Interviewer: What surface of the target does the binder cover?

Designer: It covers a patch of helices and adjoining loops near the C-terminal end of the target sequence, which comes from a Xanthomonas protein containing TAL effector repeats. Every structure and binding effect described here is computed, not measured.

Interviewer: The target sequence is: KIAKRGGVTAVEAVHAWRNALTGAPLNLTPEQVVAIASNIGGKQALETVQRLLPVLCQAPHDLTPEQVVAIASNGGGKQALETVQRLLPVLCQAPHDLTPEQVVAIASHDGGKQALETVQRLLPVLCQAPHDLTPEQVVAIASNGGGKQALESIFAQLSRPDPALAALTN

The starting design, a 73-residue minibinder, is: MSERERKVAEEAVRLMEEYVKQGLSLKEAAKKIAKELEKKYGVKFVSPNQIIILYFLAENGIPLIFPFLFVNQ

Backbone model:
């Protein structure tokens, strides 16, 4: 039931967009439309899917409609979709070298924009000495609501000085 | 991830809790734990920081990820 998270505005958005989203060329199912609409900002997420689904499902992004729906179906889905459009090519090339599936996983939570931007900034640093996380560990930490804060927290913890080295003061 | 690797990871987390209660920093505790578990189980951690990472993952309910523990020596 879409009214639960999105309120009256989500119900209105489903009614207003039903034919545009479920018909050609987008061909979303009613269930997919409800999933997108049932979040805070669902109207904006639906509008953004209408605009960006064709873009994201073509080269160079080459996402599936299901992946686009997954990104959109969270609070802040508009911002997550726009951020995936901008950052997927960046994150899938050196030095980040993530797969599209990993980028989608990071994006598919409340706050996906912030998680993606934080991965862009911190993944190379966290995966090098002295921190030595694997890319898989970084993705796992990022792929939750609050992924930005989780990544920043582990980075801060690993960056604290070693008391034994600090005592040497050379 | 094998049952042995999971057991080592869980023990590392428990030891971290104990050493932090004793007043060691995370880095001091991680070095001590790595040395102890490497001897006890015949494993080699990539670095002691992996134990800090395991502790962080456990505290946050994130699945433990072990691609870098080498059991062979």
């Amino acid at each position: 039931k879409i009214a639960k998270r999105g309120g009256v505005t989500a119900v209105e958005a489903v009614h207003a967009w039903r034919n545009a989203l479920t018909g050609a060329p987008l061909n979303l199912t009613p269930e997919q439309v409800v999933a997108i609409a049932s979040n805070i900002g669902g109207k904006q997420a639906l509008e953004t899917v209408q605009r960006l689904l064709p873009v994201l499902c073509q080269a160079p992004h080459d996402l599936t409609p299901e992946q686009v729906v997954a990104i959109a179906s969270n609070g802040g889905g508009k911002q997550a979709l726009e951020t995936v459009q901008r950052l997927l090519p960046v994150l899938c090339q050196a030095p980040h070298d993530l797969t599209p599936e990993q980028v989608v996983a990071i994006a598919s939570h409340d706050g996906g924009k912030q998680a993606l931007e934080t991965v862009q900034r911190l993944l190379p640093v966290l995966c090098q000495a002295p921190h030595d996380l694997t890319p898989e560990q970084v993705v796992a930490i990022a792929s939750n609501g609050g992924g930005k804060q989780a990544l920043e927290s582990i980075f801060a913890q690993l960056s604290r000085p070693d008391p034994a080295l600090a005592a040497l003061t050379n | 991830m094998s049952e042995r690797e999971r057991k080592v990871a869980e023990e590392a987390v428990r030891l971290m809790e104990e050493y932090v209660k004793q007043g060691l920093s995370l880095k001091e505790a991680a070095k001590k734990i790595a040395k102890e578990l490497e001897k006890k189980y015949g494993v080699k951690f990539v670095s002691p920081n992996q134990i800090i990472i395991l502790y962080f993952l456990a505290e946050n309910g994130i699945p433990l990820i072990f691609p870098f523990l080498f059991v062979n020596q």

What does S47H, in a binder loop, do?

Designer: S47H is predicted to bind more weakly than the start. The serine only grazes target D132, and the histidine variant cannot be placed reliably, so the cause is unclear.

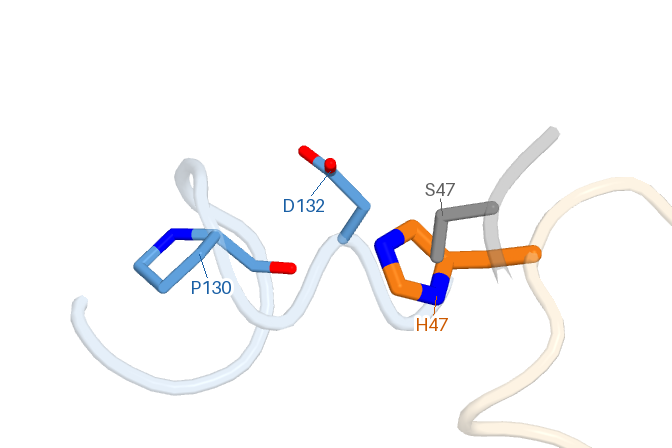
S47H near target P130 and D132, with the old side chain gray, the new one orange and target residues blue. Here and below, any dashes link polar atoms that lie close in one sampled model; a bond that most other predictions lack is treated as absent in the text.

Interviewer: And N49S, in the binder's third helix?

Designer: N49S is expected to reduce affinity. The asparagine hydrogen-bonds to the backbone of target P130 and rests against L158. Serine may be too short to fill that space, though there is no dependable pose to check.

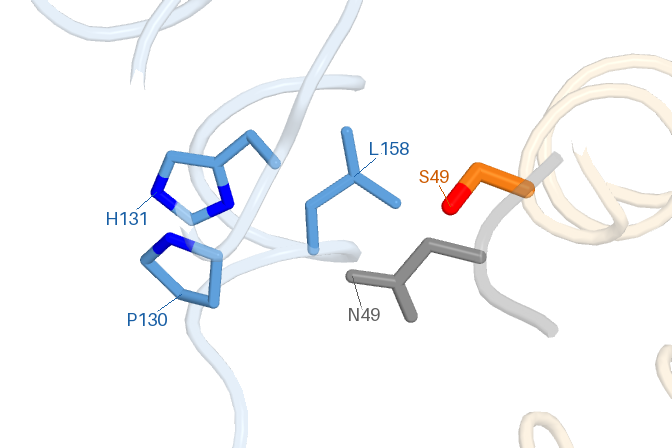
N49S with target P130, H131 and L158.

Interviewer: What about L57D, further along that helix?

Designer: L57D is predicted to bind more weakly. The leucine lightly brushes target I141. The variant's placement is uncertain, but a charge would plausibly suit that nonpolar neighbour poorly.

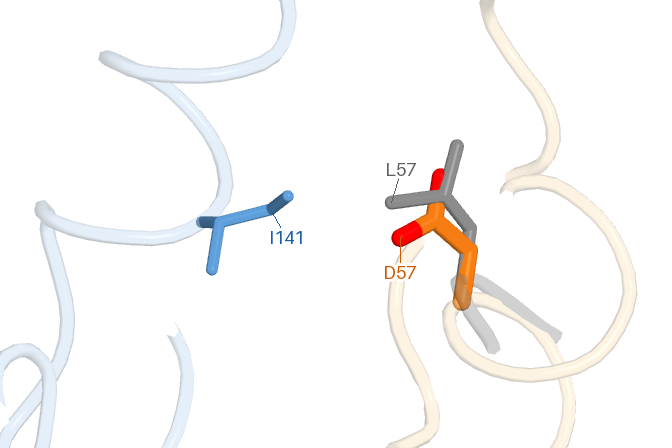
L57D laid onto the earlier design's pose, beside target I141.

Interviewer: And I65Y, in the binder's tail loop?

Designer: I65Y leaves predicted affinity about the same. Isoleucine just reaches target A140, and tyrosine finds no lasting partner. Binder S25 loses contact with target P163, at no evident cost.

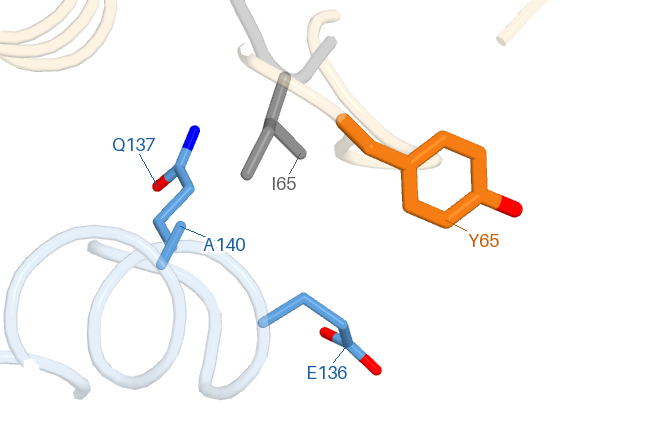
I65Y with target E136, Q137 and A140.

Interviewer: How does A58D, in the third helix, fare?

Designer: A58D is expected to bind about as well as the start. Neither side chain steadily engages the target. Elsewhere, target D162 trades a salt bridge with binder K31 for a hydrogen bond with binder S25, and binder F56 reaches target Q157. The start remains the current lead.

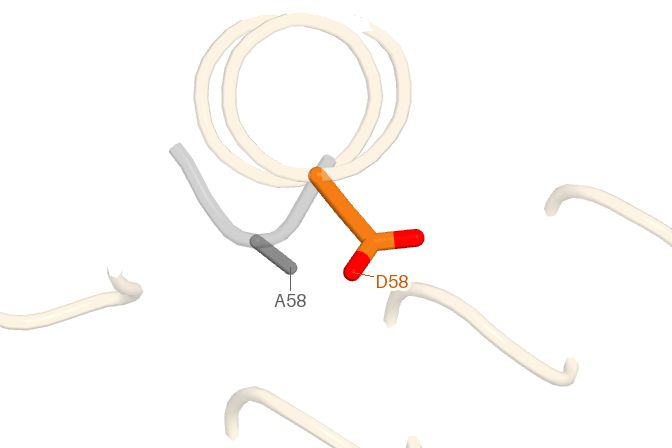
A58D, with no target residue close enough to be drawn.

Interviewer: What about K27D, in the second helix?

Designer: K27D is expected to reduce affinity. The lysine hydrogen-bonds to the backbones of target L158 and R160 and lies against L158 and D162. No trustworthy pose emerges for aspartate, which presumably cannot replace that long hydrogen-bond donor and may repel D162.

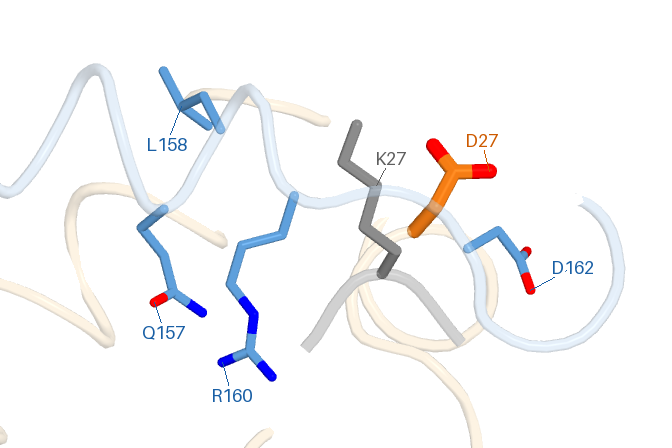
K27D with target Q157, L158, R160 and D162.

Interviewer: And F56V, in the third helix?

Designer: F56V is predicted to bind far more tightly, and becomes the current lead. Phenylalanine touches target A150, S153 and I154; valine keeps S153 and I154. The binder's tail now engages, with F66 against target I141 and P67 against target Q137 and A140, although binder N49 loses its hydrogen bond. The smaller side chain probably lets the binder settle differently.

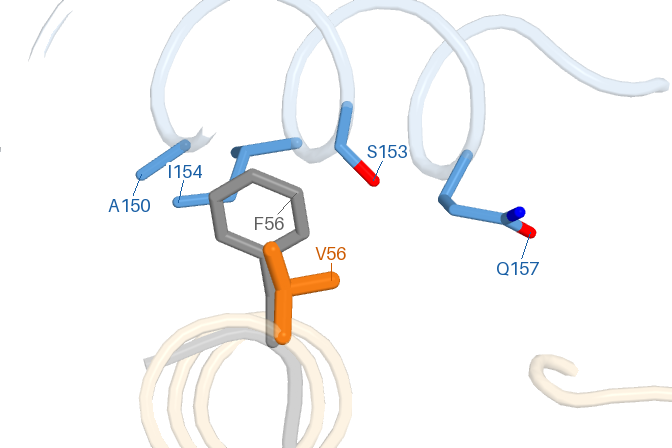
F56V, with the old binder laid onto the new pose, near target A150, S153, I154 and Q157.

Interviewer: What does L57Y do?

Designer: L57Y is expected to reduce affinity sharply. In the current lead, the leucine sits against target I141. With tyrosine the binder has no reliable placement, perhaps because the rigid ring does not fit there.

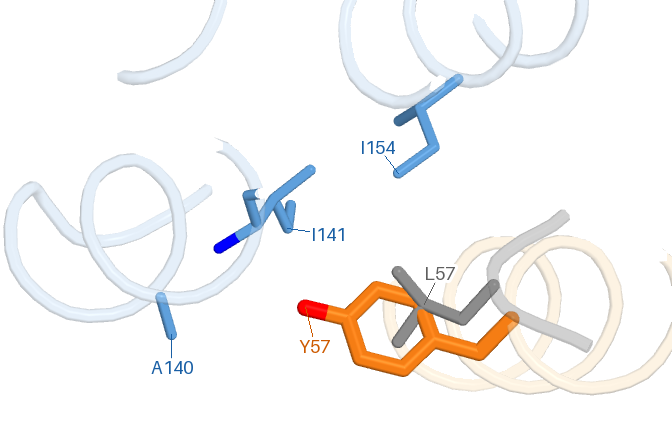
L57Y with target A140, I141 and I154.

Interviewer: And N60H, toward the end of that helix?

Designer: N60H is expected to enhance affinity, and joins F56V in the current lead. Asparagine contacts target A150, while histidine spans both Q149 and A150. Its ring may offer more surface while staying polar enough for a neighbouring glutamine. Binder P67 also picks up target E136.

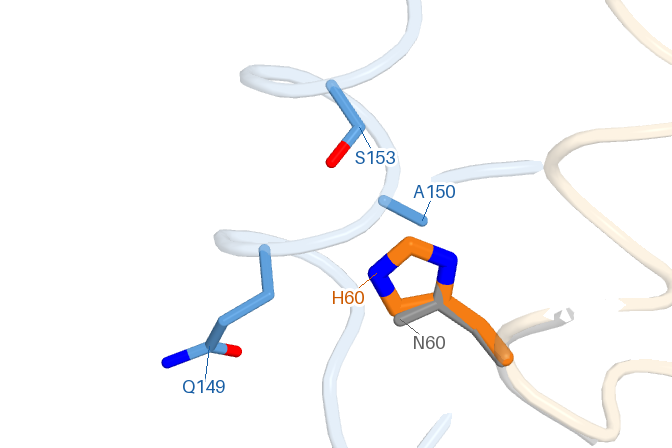
N60H with target Q149, A150 and S153.

Interviewer: What happens with V56F?

Designer: V56F is predicted to bind much more weakly. Phenylalanine adds target I141 and A150 to valine's contacts, but the binder shifts. Its H60 leaves target Q149 and A150, and its I53 leaves target I154. Hydrogen bonds gained from binder N49 and Q50 to the target backbone do not compensate. The ring seems to gain contacts at its neighbours' expense.

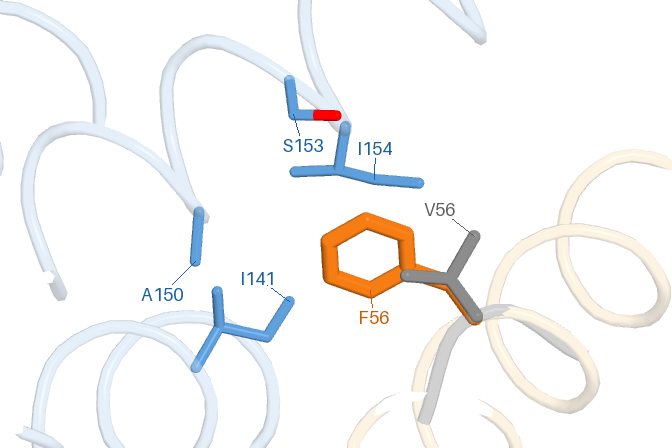
V56F, with the old binder laid onto the new pose, near target I141, A150, S153 and I154.

Interviewer: How about the mutation L57M?

Designer: L57M is predicted to bind more tightly, so the current lead takes it too. Both side chains lie against target I141, and the contacts alone do not explain the gain. Flexible, nonpolar methionine may adapt to that surface better than leucine, without aspartate's charge or tyrosine's bulk.

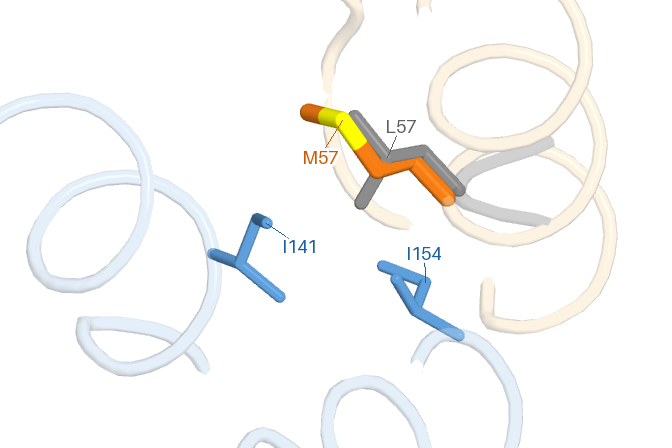
L57M with target I141 and I154.

Interviewer: And N49V?

Designer: N49V is expected to reduce affinity. Valine retains the contact with target L158, but binder K27 loses its hold on that residue, and binder E28 parts from target P163. Since serine also fares worse, asparagine's shape may help keep the second helix seated.

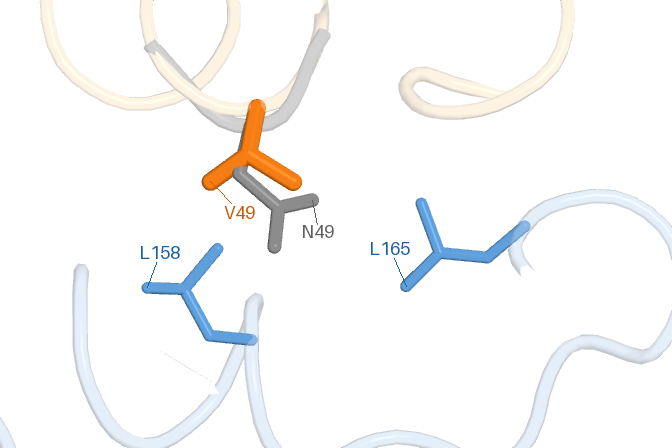
N49V with target L158 and L165.

Interviewer: What does V56S do?

Designer: The V56S variant is predicted to bind far more weakly. Serine keeps target I154 but loses S153, while binder P67 gains target A140. Taken with phenylalanine, this suggests that the site needs a compact side chain with some nonpolar bulk.

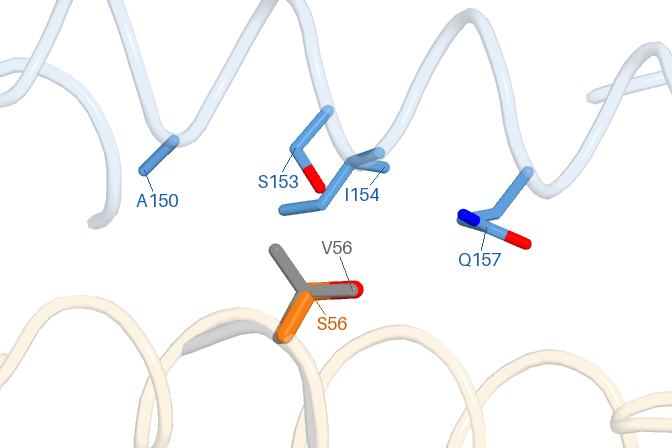
V56S with target A150, S153, I154 and Q157.

Interviewer: And I53R, in the third helix?

Designer: I53R is expected to reduce affinity greatly. Isoleucine nestles among target L133, I154 and L158. Arginine hydrogen-bonds to the backbone of target H131 but gives up L158. Binder K27 also loses L158, and binder L26 loses target Q157. One hydrogen bond probably cannot pay for putting a charge in this hydrophobic patch.

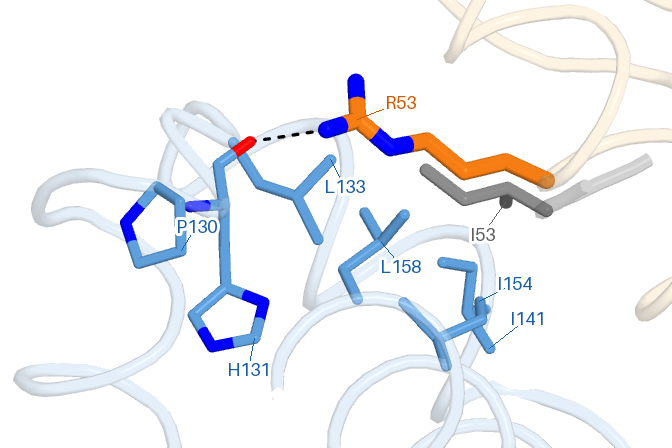
I53R with target H131, L133, I154 and L158 among the residues drawn.

Interviewer: What about I52R, next door?

Designer: I52R is predicted to bind much more weakly. Arginine keeps isoleucine's contact with target L158 and adds a hydrogen bond to the Q157 backbone, while binder H60 gains one to target S153. However, binder K27 loses its backbone bonds to target L158 and R160. The long, positive arginine may push that lysine away.

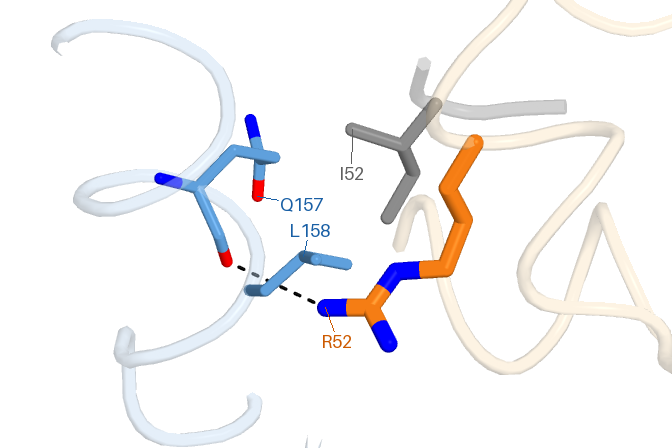
I52R with target Q157 and L158.

Interviewer: How does I53Y fare?

Designer: I53Y is expected to reduce affinity. Tyrosine keeps target L133, I154 and L158 and bonds to the H131 backbone, and binder V56 gains target A150. Yet binder K27 again loses its backbone bonds, and binder E28 loses target P163. Preserving the hydrophobic contacts may be why tyrosine costs less than arginine.

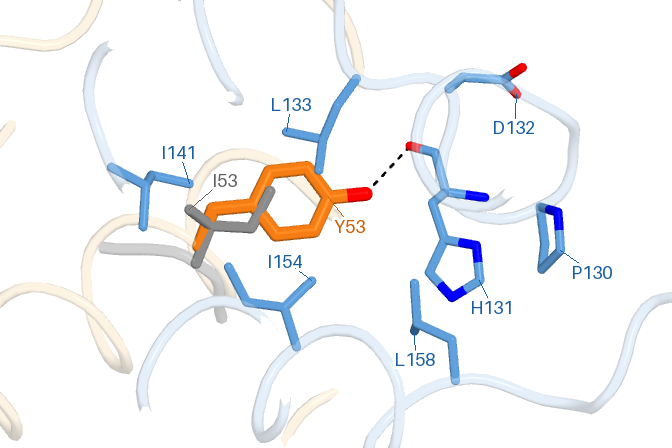
I53Y with target H131, L133, I154 and L158 among its neighbours.

Interviewer: And I62V, in the loop after the third helix?

Designer: I62V is predicted to bind more weakly. Both side chains touch target N144, so the contacts offer no explanation. The shorter valine may simply cover less surface.

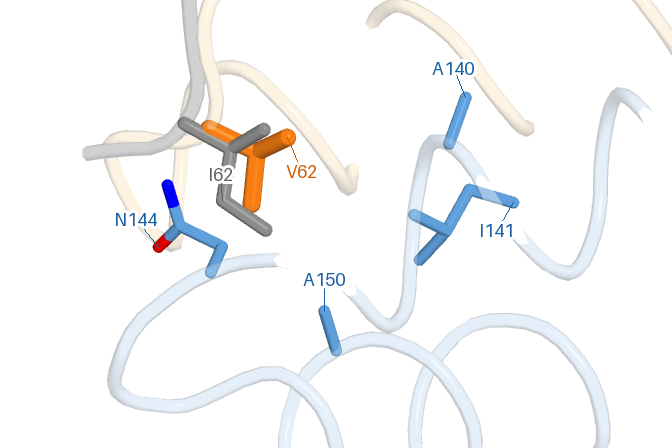
I62V with target A140, I141, N144 and A150.

Interviewer: Which design comes out best overall?

Designer: The variant carrying F56V, N60H and L57M. It is predicted to bind far more tightly than the start, with a confidently modelled interface. Its sequence is: MSERERKVAEEAVRLMEEYVKQGLSLKEAAKKIAKELEKKYGVKFVSPNQIIILYVMAEHGIPLIFPFLFVNQ

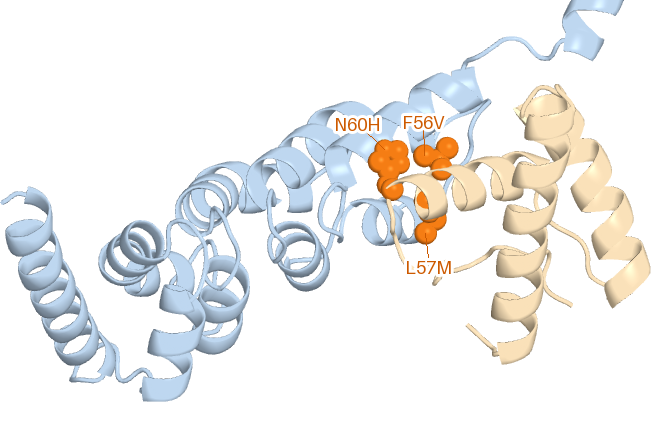
The whole final complex, with the target pale blue, the binder pale orange and the side chains changed by F56V, L57M and N60H as orange spheres.

Interviewer: What does this target want from a binder?

Designer: The predictions favor a third helix with a well-fitted nonpolar face: isoleucine at 52 against target L158, isoleucine at 53 among target L133, I154 and L158, compact valine at 56 against target S153 and I154, and flexible methionine at 57 against target I141.

Around that core, they favor asparagine at binder position 49, histidine at 60, isoleucine at 62, and lysine at 27 reaching the backbones of target L158 and R160. The binder's F66, P67 and F68 gather around target Q137, though no mutation tests them. Positions 58 and 65 tolerate the substitutions tried.

The predictions disfavor aromatic rings at 53, 56 and 57, serine at 56, arginine at 52 or 53, and aspartate at 27 or 57. They also weigh against adding a hydrogen bond when it comes at the cost of the binder's K27 anchor or its hydrophobic packing.